How does a small helical protein grip a surface that is largely polar? The target is an esterase from Pseudomonadota, and the site mixes acidic and basic side chains with a tryptophan on a loop. Water already solvates the polar groups well, so a binder must offer them partners that repay the cost of displacing it.

All structures here are predicted, and every verdict on binding comes from scoring their interfaces by computation, with nothing measured.

Target sequence: MLIYIHGFNSSSQSGKARELQAWLAERGRAGDCLCPDLPHRPAAAIALLENLIAQSPTPAKLVGSSLGGFYATYLAERHGLKAVQINPCVRCDEKLAAEVGKMQKNWHSGEAYTFTAQHLAELAALKVPAISRPERYLLLVETGDEVLDYREAVAYFAGARQVVLEGGDHGFSRFAEYIPTILEF

Starting minibinder, 90 residues: MTAEEIQRAIDETFAAILEVGRVADGLRKILPVVTAKVLQLEREGKDPELLEEFREIRREIMKMIRADDKIERGLQREVYKLKRELDALQ

This is the structural model for those sequences.
Amino acid sequence: MLIYIHGFNSSSQSGKARELQAWLAERGRAGDCLCPDLPHRPAAAIALLENLIAQSPTPAKLVGSSLGGFYATYLAERHGLKAVQINPCVRCDEKLAAEVGKMQKNWHSGEAYTFTAQHLAELAALKVPAISRPERYLLLVETGDEVLDYREAVAYFAGARQVVLEGGDHGFSRFAEYIPTILEF
Amino acid sequence: MTAEEIQRAIDETFAAILEVGRVADGLRKILPVVTAKVLQLEREGKDPELLEEFREIRREIMKMIRADDKIERGLQREVYKLKRELDALQ
């Protein structure tokens, strides 16, 4: 069972989630992936994901994008799971500090909320300073990521399998090409 | 640009993102119907020309979804850029 974990202000409507679901449905495997809509509060998002992990009849494999990668690292370390990391944010607790007090809007629903010090504190509580088992991780990054510095992820996931692609963007434009790799990991 | 002008551009760009999302929703509703037809024709094994025709339709729908996603990402990048410009004025 795959659990797709979307990024900051995204949803289950992300292009990557849609592409993965379509690829699996085309092959009669629509039931092999969960793509939940996460609450914007980090603690609530983790609680939702913990429930999905607990209900999985086999060990889940996590697929996290951006902020979803930060969540995936926490959950993978906590539950001994494999995690695929797509343009991940490895220090979101620091990167999102500048957002405190600022209004956010969900890209897909338009739902608005204020990012607060409580949101940041909840992210800080999820921080994993270093991964324990690099073999559980597959890193997929594009060097053209205009939001995050890919070198931070490359350093953080040292020892993991890494696919570092020249060019591209934060959305990880070549995602569809790597669906077979994600599934075989 | 003034802060007010930048904020207006952010709001307009975000409205465009929501419109792109509505188009994608429509395409996603069509895709399962076409996929089901392809699977039916594969099981029957009786009409290879019609099967290939529906496979082509499925490919074109997927191409439209990918194009829509690319537009959405471009508009999101514009919002990020505008937010940075707004922050620089303040």
């Amino acid at each position: 069972m795959l659990i797709y974990i979307h990024g900051f202000n995204s949803s289950s409507q992300s292009g990557k989630a849609r592409e993965l679901q379509a690829w699996l449905a085309e092959r009669g495997r629509a039931g092999d992936c969960l793509c939940p809509d996460l609450p914007h509060r980090p603690a609530a998002a983790i609680a939702l994901l913990e429930n999905l992990i607990a209900q999985s009849p086999t060990p889940a494999k996590l697929v996290g994008s951006s902020l979803g990668g930060f969540y995936a690292t926490y959950l993978a370390e906590r539950h001994g799971l494999k995690a695929v990391q797509i343009n991940p944010c490895v220090r979101c607790d620091e990167k999102l500090a500048a957002e405190v007090g600022k209004m956010q809007k969900n890209w897909h629903s338009g739902e608005a909320y204020t990012f607060t010090a409580q949101h940041l504190a909840e992210l800080a509580a999820l921080k994993v300073p270093a991964i324990s088992r690099p073999e559980r991780y597959l890193l997929l990054v594009e060097t053209g990521d205009e939001v995050l510095d890919y070198r931070e992820a490359v350093a953080y996931f040292a020892g993991a399998r890494q696919v570092v692609l020249e060019g591209g963007d934060h959305g990880f434009s070549r995602f569809a090409e790597y669906i077979p790799t994600i599934l075989e990991f | 640009m003034t802060a007010e002008e930048i904020q207006r551009a952010i709001d307009e760009t975000f409205a465009a993102i929501l419109e792109v999302g509505r188009v994608a929703d429509g395409l996603r509703k069509i895709l399962p119907v076409v996929t089901a037809k392809v699977l039916q024709l594969e099981r029957e094994g009786k009409d290879p020309e019609l099967l290939e025709e529906f496979r082509e339709i499925r490919r074109e729908i997927m191409k439209m979804i990918r194009a829509d996603d690319k537009i959405e990402r471009g508009l999101q990048r514009e919002v990020y850029k505008l937010k940075r410009e707004l922050d620089a004025l303040q």

Each mutant is made from, and compared with, the best design so far, called the reference. Mutations are always in the binder.

## Mutant 1

Arg58, in the binder's second helix, lies against target Glu26 and forms a salt bridge with it. What does lysine in place of Arg58 do?

The mutation is predicted to be tolerated, and the reference stays. Lysine keeps the salt bridge, suggesting that either positive side chain serves here.

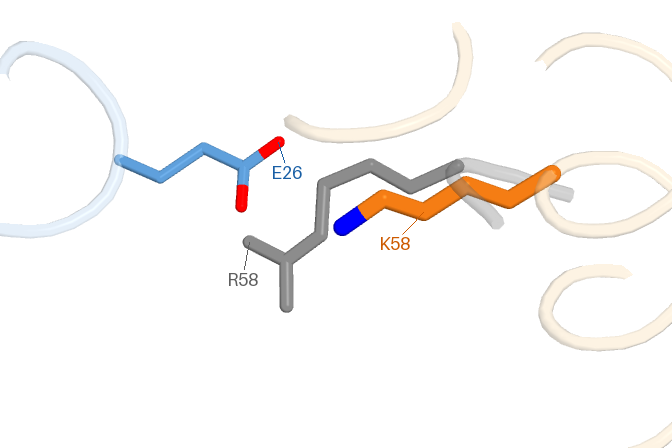
Lysine in place of Arg58 near target Glu26, with the old side chain gray, the new one orange and target residues blue. Dashes in these pictures mark polar contacts in a single prediction; only those that persist from model to model count as bonds in the text.

## Mutant 2

Arg28, in the first helix, hydrogen-bonds to target Gln13 and rests against target Arg18, another positive residue. How does tyrosine in place of Arg28 fare?

It ranks higher and becomes the reference. Tyrosine gives up the hydrogen bond but still lies against Arg18, so the likely benefit is packing without charge repulsion.

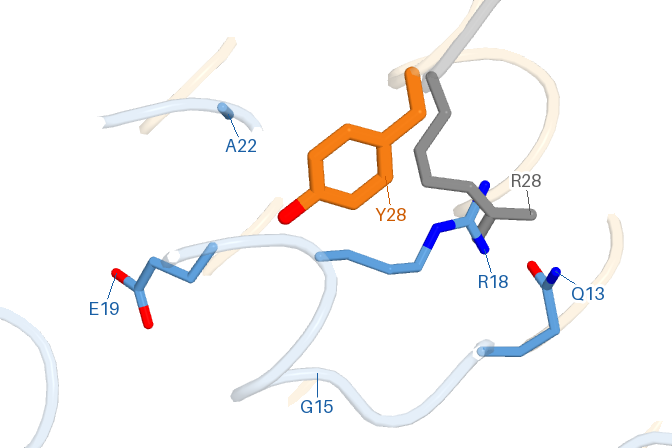
Tyrosine in place of Arg28, with target Gln13, Arg18 and Glu19.

## Mutant 3

In the new reference, Asp69 only grazes target Gly15. What follows from tyrosine in place of Asp69?

Predicted affinity is about the same, and aspartate stays. The tyrosine packs against Gly15 and hydrogen-bonds to target Lys16, but these added contacts bring no evident benefit.

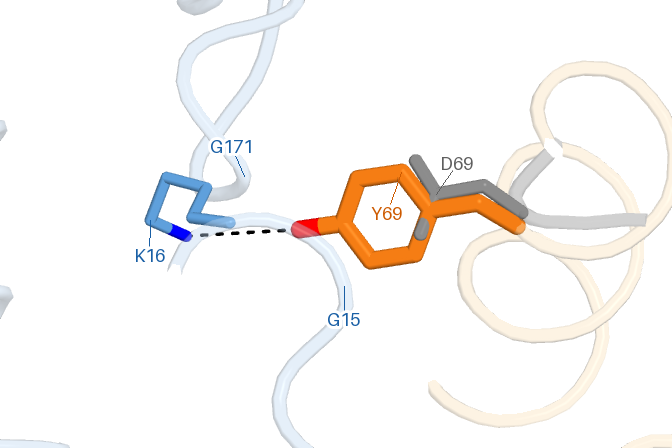
Tyrosine in place of Asp69, with target Gly15, Lys16 and Gly171.

## Mutant 4

Ile17 touches target Trp107, Tyr28 touches target Arg18, and Arg73 forms a salt bridge with target Asp169. What happens with phenylalanine in place of Ile17, aspartate in place of Tyr28 and tyrosine in place of Arg73?

The combination is predicted to be severely damaging and is dropped. The binder cannot be placed reliably on the target, so there are no new contacts to interpret, and no single mutation can be blamed.

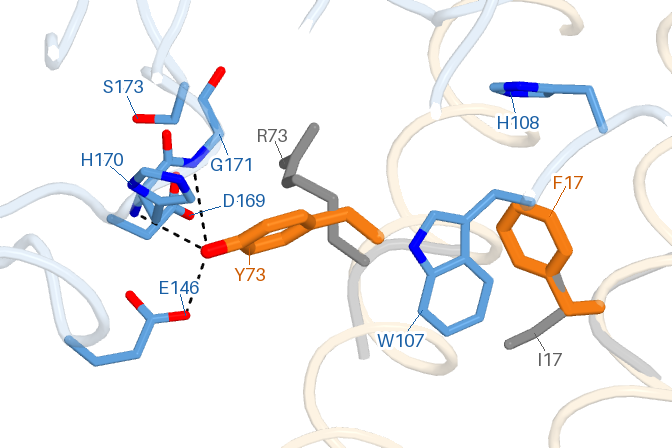
Tyrosine in place of Arg73 and phenylalanine in place of Ile17, with target residues including Trp107 and Asp169.

## Mutant 5

Gln76 sits in the second helix against target Trp107. How does phenylalanine in place of Gln76 compare?

This mutant is expected to be a far weaker binder and is set aside. Phenylalanine still meets Trp107, and some packing appears elsewhere, but binder Tyr80 loses its contact with Trp107 and binder Glu72 its hydrogen bond to target His108. The rigid ring probably disturbs how its neighbours fit around this loop.

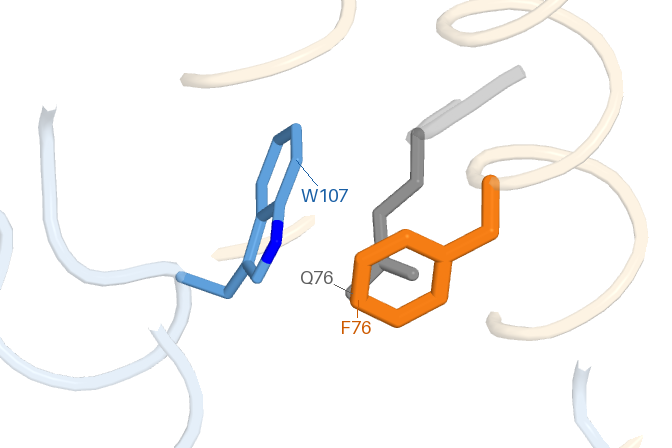
Phenylalanine in place of Gln76, with target Trp107.

## Mutant 6

Pro32 lies in the first helix and makes no lasting contact with the target. What is the effect of glutamate in place of Pro32?

It is predicted to boost binding and is carried forward. Glutamate also stays clear of the target, so contacts do not explain the gain. Proline lacks the backbone NH used in helical hydrogen bonds, and replacing it may steady the helix.

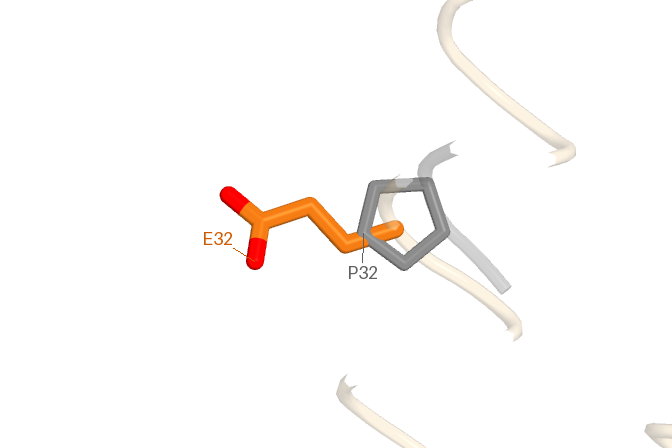
Glutamate in place of Pro32, with no target residue near enough to show.

## Mutant 7

Next door, Leu31 just brushes target Ala22. What comes of histidine in place of Leu31?

Predicted affinity is higher, making this the reference. Histidine packs against target Ala22 and Glu26 and hydrogen-bonds to the latter, while binder Arg58 regains a salt bridge to that glutamate. A ring that can donate a hydrogen bond seems to suit this acidic spot better than a hydrocarbon does.

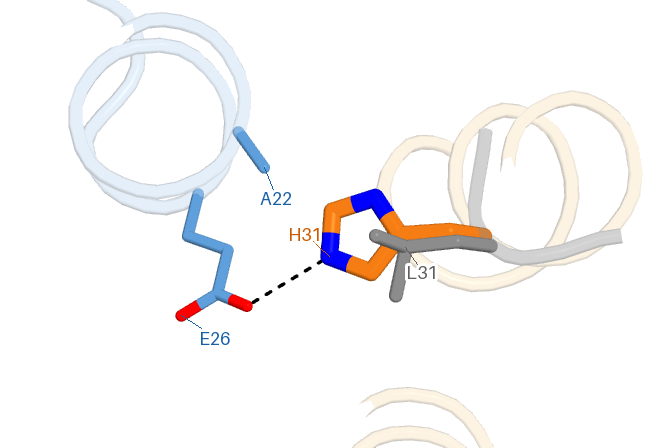
Histidine in place of Leu31, with target Ala22 and Glu26.

## Mutant 8

Phe14 covers target Lys105, Asn106 and Trp107; His31 engages target Ala22 and Glu26; Leu39 skims target Ala25, Glu26 and Gly28. What results from methionine in place of Phe14, with lysine in place of both His31 and Leu39?

Together they are predicted to diminish binding, and none is kept. Met14 misses Asn106 but retains the other two contacts. Lys31 forms a salt bridge with Glu26, while Lys39 touches Glu26 and hydrogen-bonds to the Ala25 backbone. Binder Arg58 loses its hold on Glu26, perhaps because positive charges crowd one carboxylate, though the mutations' effects cannot be separated.

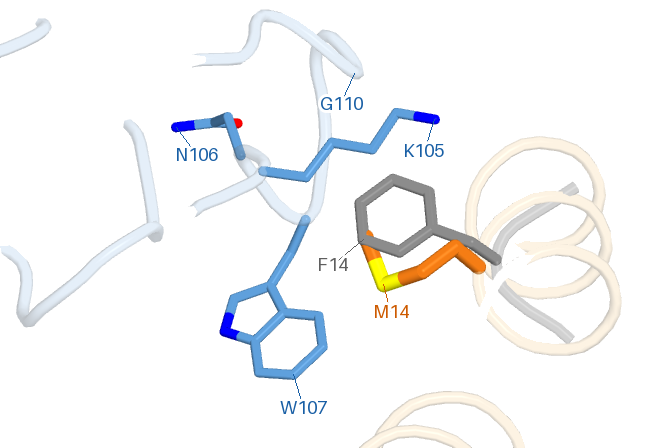
Methionine in place of Phe14, with target Lys105, Asn106, Trp107 and Gly110.

## Mutant 9

The reference still has His31 against target Ala22 and hydrogen-bonded to target Glu26. Where does glycine in place of His31 rank?

It ranks far lower, so histidine remains. Glycine offers the target no persistent contact, and the salt bridge from binder Arg58 to Glu26 also disappears. Those losses probably explain the fall, perhaps compounded by glycine's tendency to loosen helices.

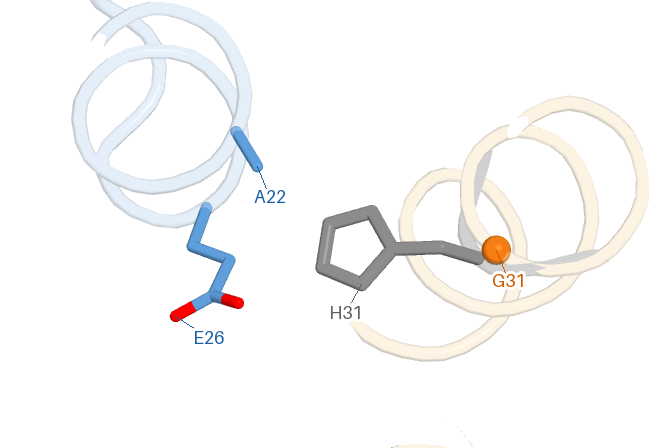
Glycine in place of His31, with target Ala22 and Glu26.

## Mutant 10

Ile17 reaches from the first helix to target Trp107. What does valine in place of Ile17 do?

Predicted affinity hardly moves, and the reference stands. Valine still touches Trp107; binder Phe14 and Leu18 pick up target Gly110, while Phe14 leaves target Asn106. The shorter branched side chain apparently suffices.

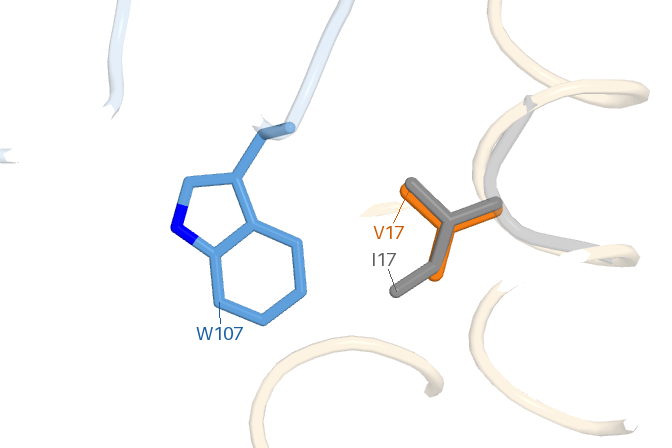
Valine in place of Ile17, with target Trp107.

## Mutant 11

The ring of Phe14 spans target Lys105, Asn106 and Trp107. How does the design respond to glutamate in place of Phe14?

The mutation is predicted to be tolerated, though it is not adopted. Glutamate lies along Lys105 and forms a salt bridge with it, which plausibly offsets the lost aromatic packing.

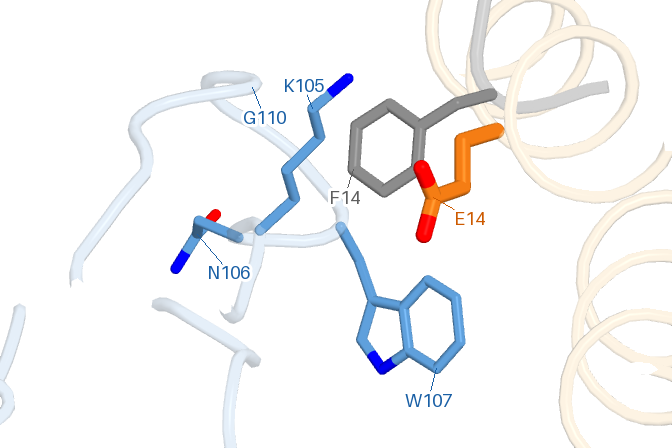
Glutamate in place of Phe14, with target Lys105, Asn106, Trp107 and Gly110.

## Mutant 12

Met62, in the second helix, has only glancing contact with target Glu19 and Glu26. What about isoleucine in place of Met62?

The mutant ranks about level with the reference, which is retained. Isoleucine merely grazes Glu26, so neither side chain seems to contribute much.

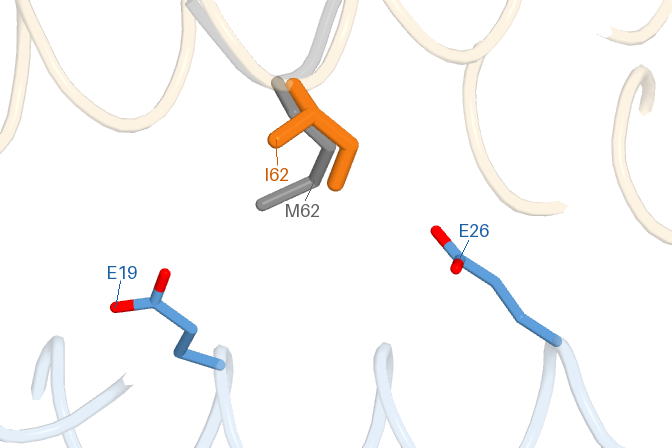
Isoleucine in place of Met62, with target Glu19 and Glu26.

## Mutant 13

Val33, in the first helix, has no regular partner on the target. What happens with alanine in place of Val33?

Binding is predicted to be essentially unchanged, and valine stays. Alanine finds no partner either, consistent with a position outside the interface.

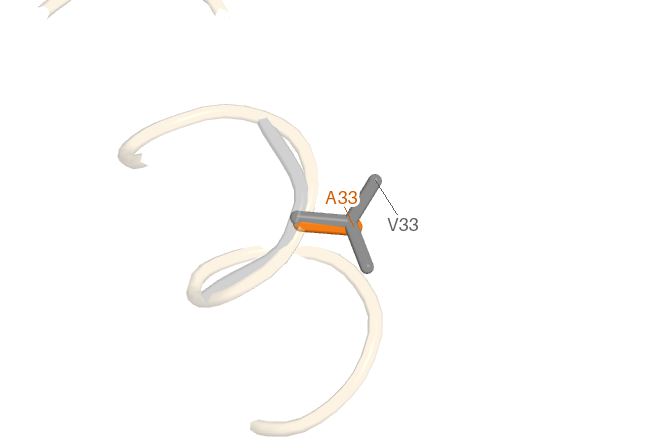
Alanine in place of Val33, with no target residue near enough to show.

## Mutant 14

The binder's own Glu19 has no stable target contact, Thr35 lightly touches target Ala25 and Glu26, and Tyr80 leans on target Trp107. How do glycine in place of Glu19, asparagine in place of Thr35 and arginine in place of Tyr80 fare together?

The set is predicted to be advantageous and enters the reference. Gly19 remains out of contact. Asn35 hydrogen-bonds to the Ala25 backbone and packs against Glu26, while Arg80 exchanges Trp107 for a salt bridge with target Glu146 and contact with target Val147. Either new polar pairing could help, but the credit belongs to the whole set.

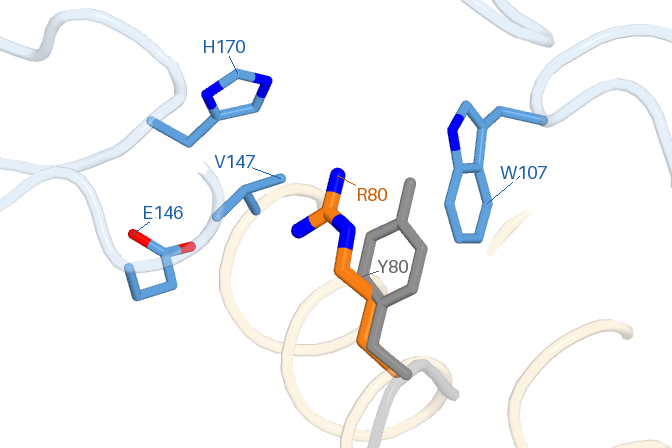
Arginine in place of Tyr80, with target Trp107, Glu146, Val147 and His170.

## Mutant 15

Arg73, in the second helix, pairs its charge with target Asp169. What is the result of leucine in place of Arg73?

This mutant is expected to bind about as well as the reference, which keeps arginine. Leucine settles against target Gly171. That packing may compensate, or the salt bridge may be worth little because binder Arg77 also pairs with Asp169.

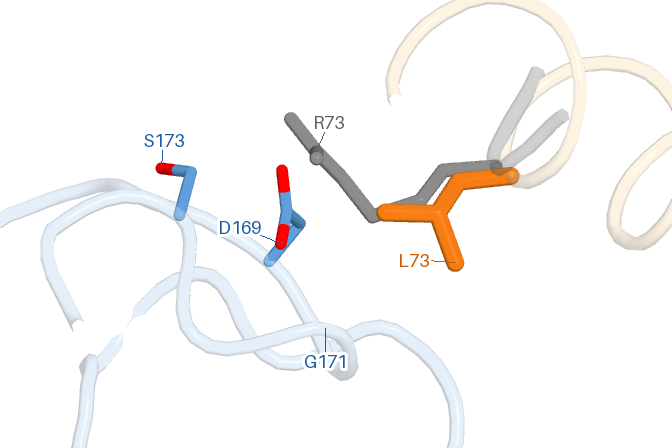
Leucine in place of Arg73, with target Asp169, Gly171 and Ser173.

## The resulting design

The best design is mutant 14, which ranks far higher than the start and has a confidently predicted interface. It carries Gly19, Tyr28, His31, Glu32, Asn35 and Arg80.

Final sequence: MTAEEIQRAIDETFAAILGVGRVADGLYKIHEVVNAKVLQLEREGKDPELLEEFREIRREIMKMIRADDKIERGLQREVRKLKRELDALQ

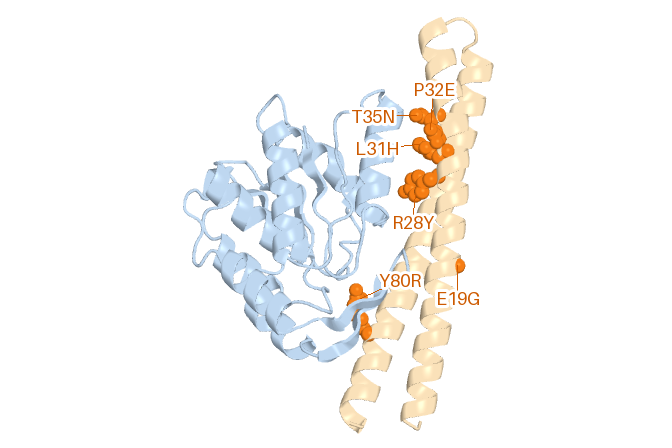
The final complex, with the target pale blue, the binder pale orange and side chains that differ from the start as orange spheres.

## What this target wants

Along the target helix bearing Arg18, Ala22 and Glu26, the predictions favor binder side chains that combine packing with hydrogen bonding. Tyr28 lies against Arg18 and, in the final model, bonds to the backbone of target Glu19. His31 engages Glu26, supported by arginine or lysine at binder position 58. Binder Asn35 adds a backbone hydrogen bond, though its benefit is not isolated.

Around target Trp107, they favor keeping the fit of binder Phe14, Ile17, Gln76 and Val79, with room for glutamate at 14 or valine at 17. The acidic target residues Glu146 and Asp169 are met by binder arginines at 73, 77 and 80, although leucine serves equally at 73 and Arg80 is favored only as part of a set.

The predictions argue against arginine at binder position 28, glycine at 31, proline at 32 and phenylalanine at 76, and more tentatively against crowding target Glu26 with extra lysines.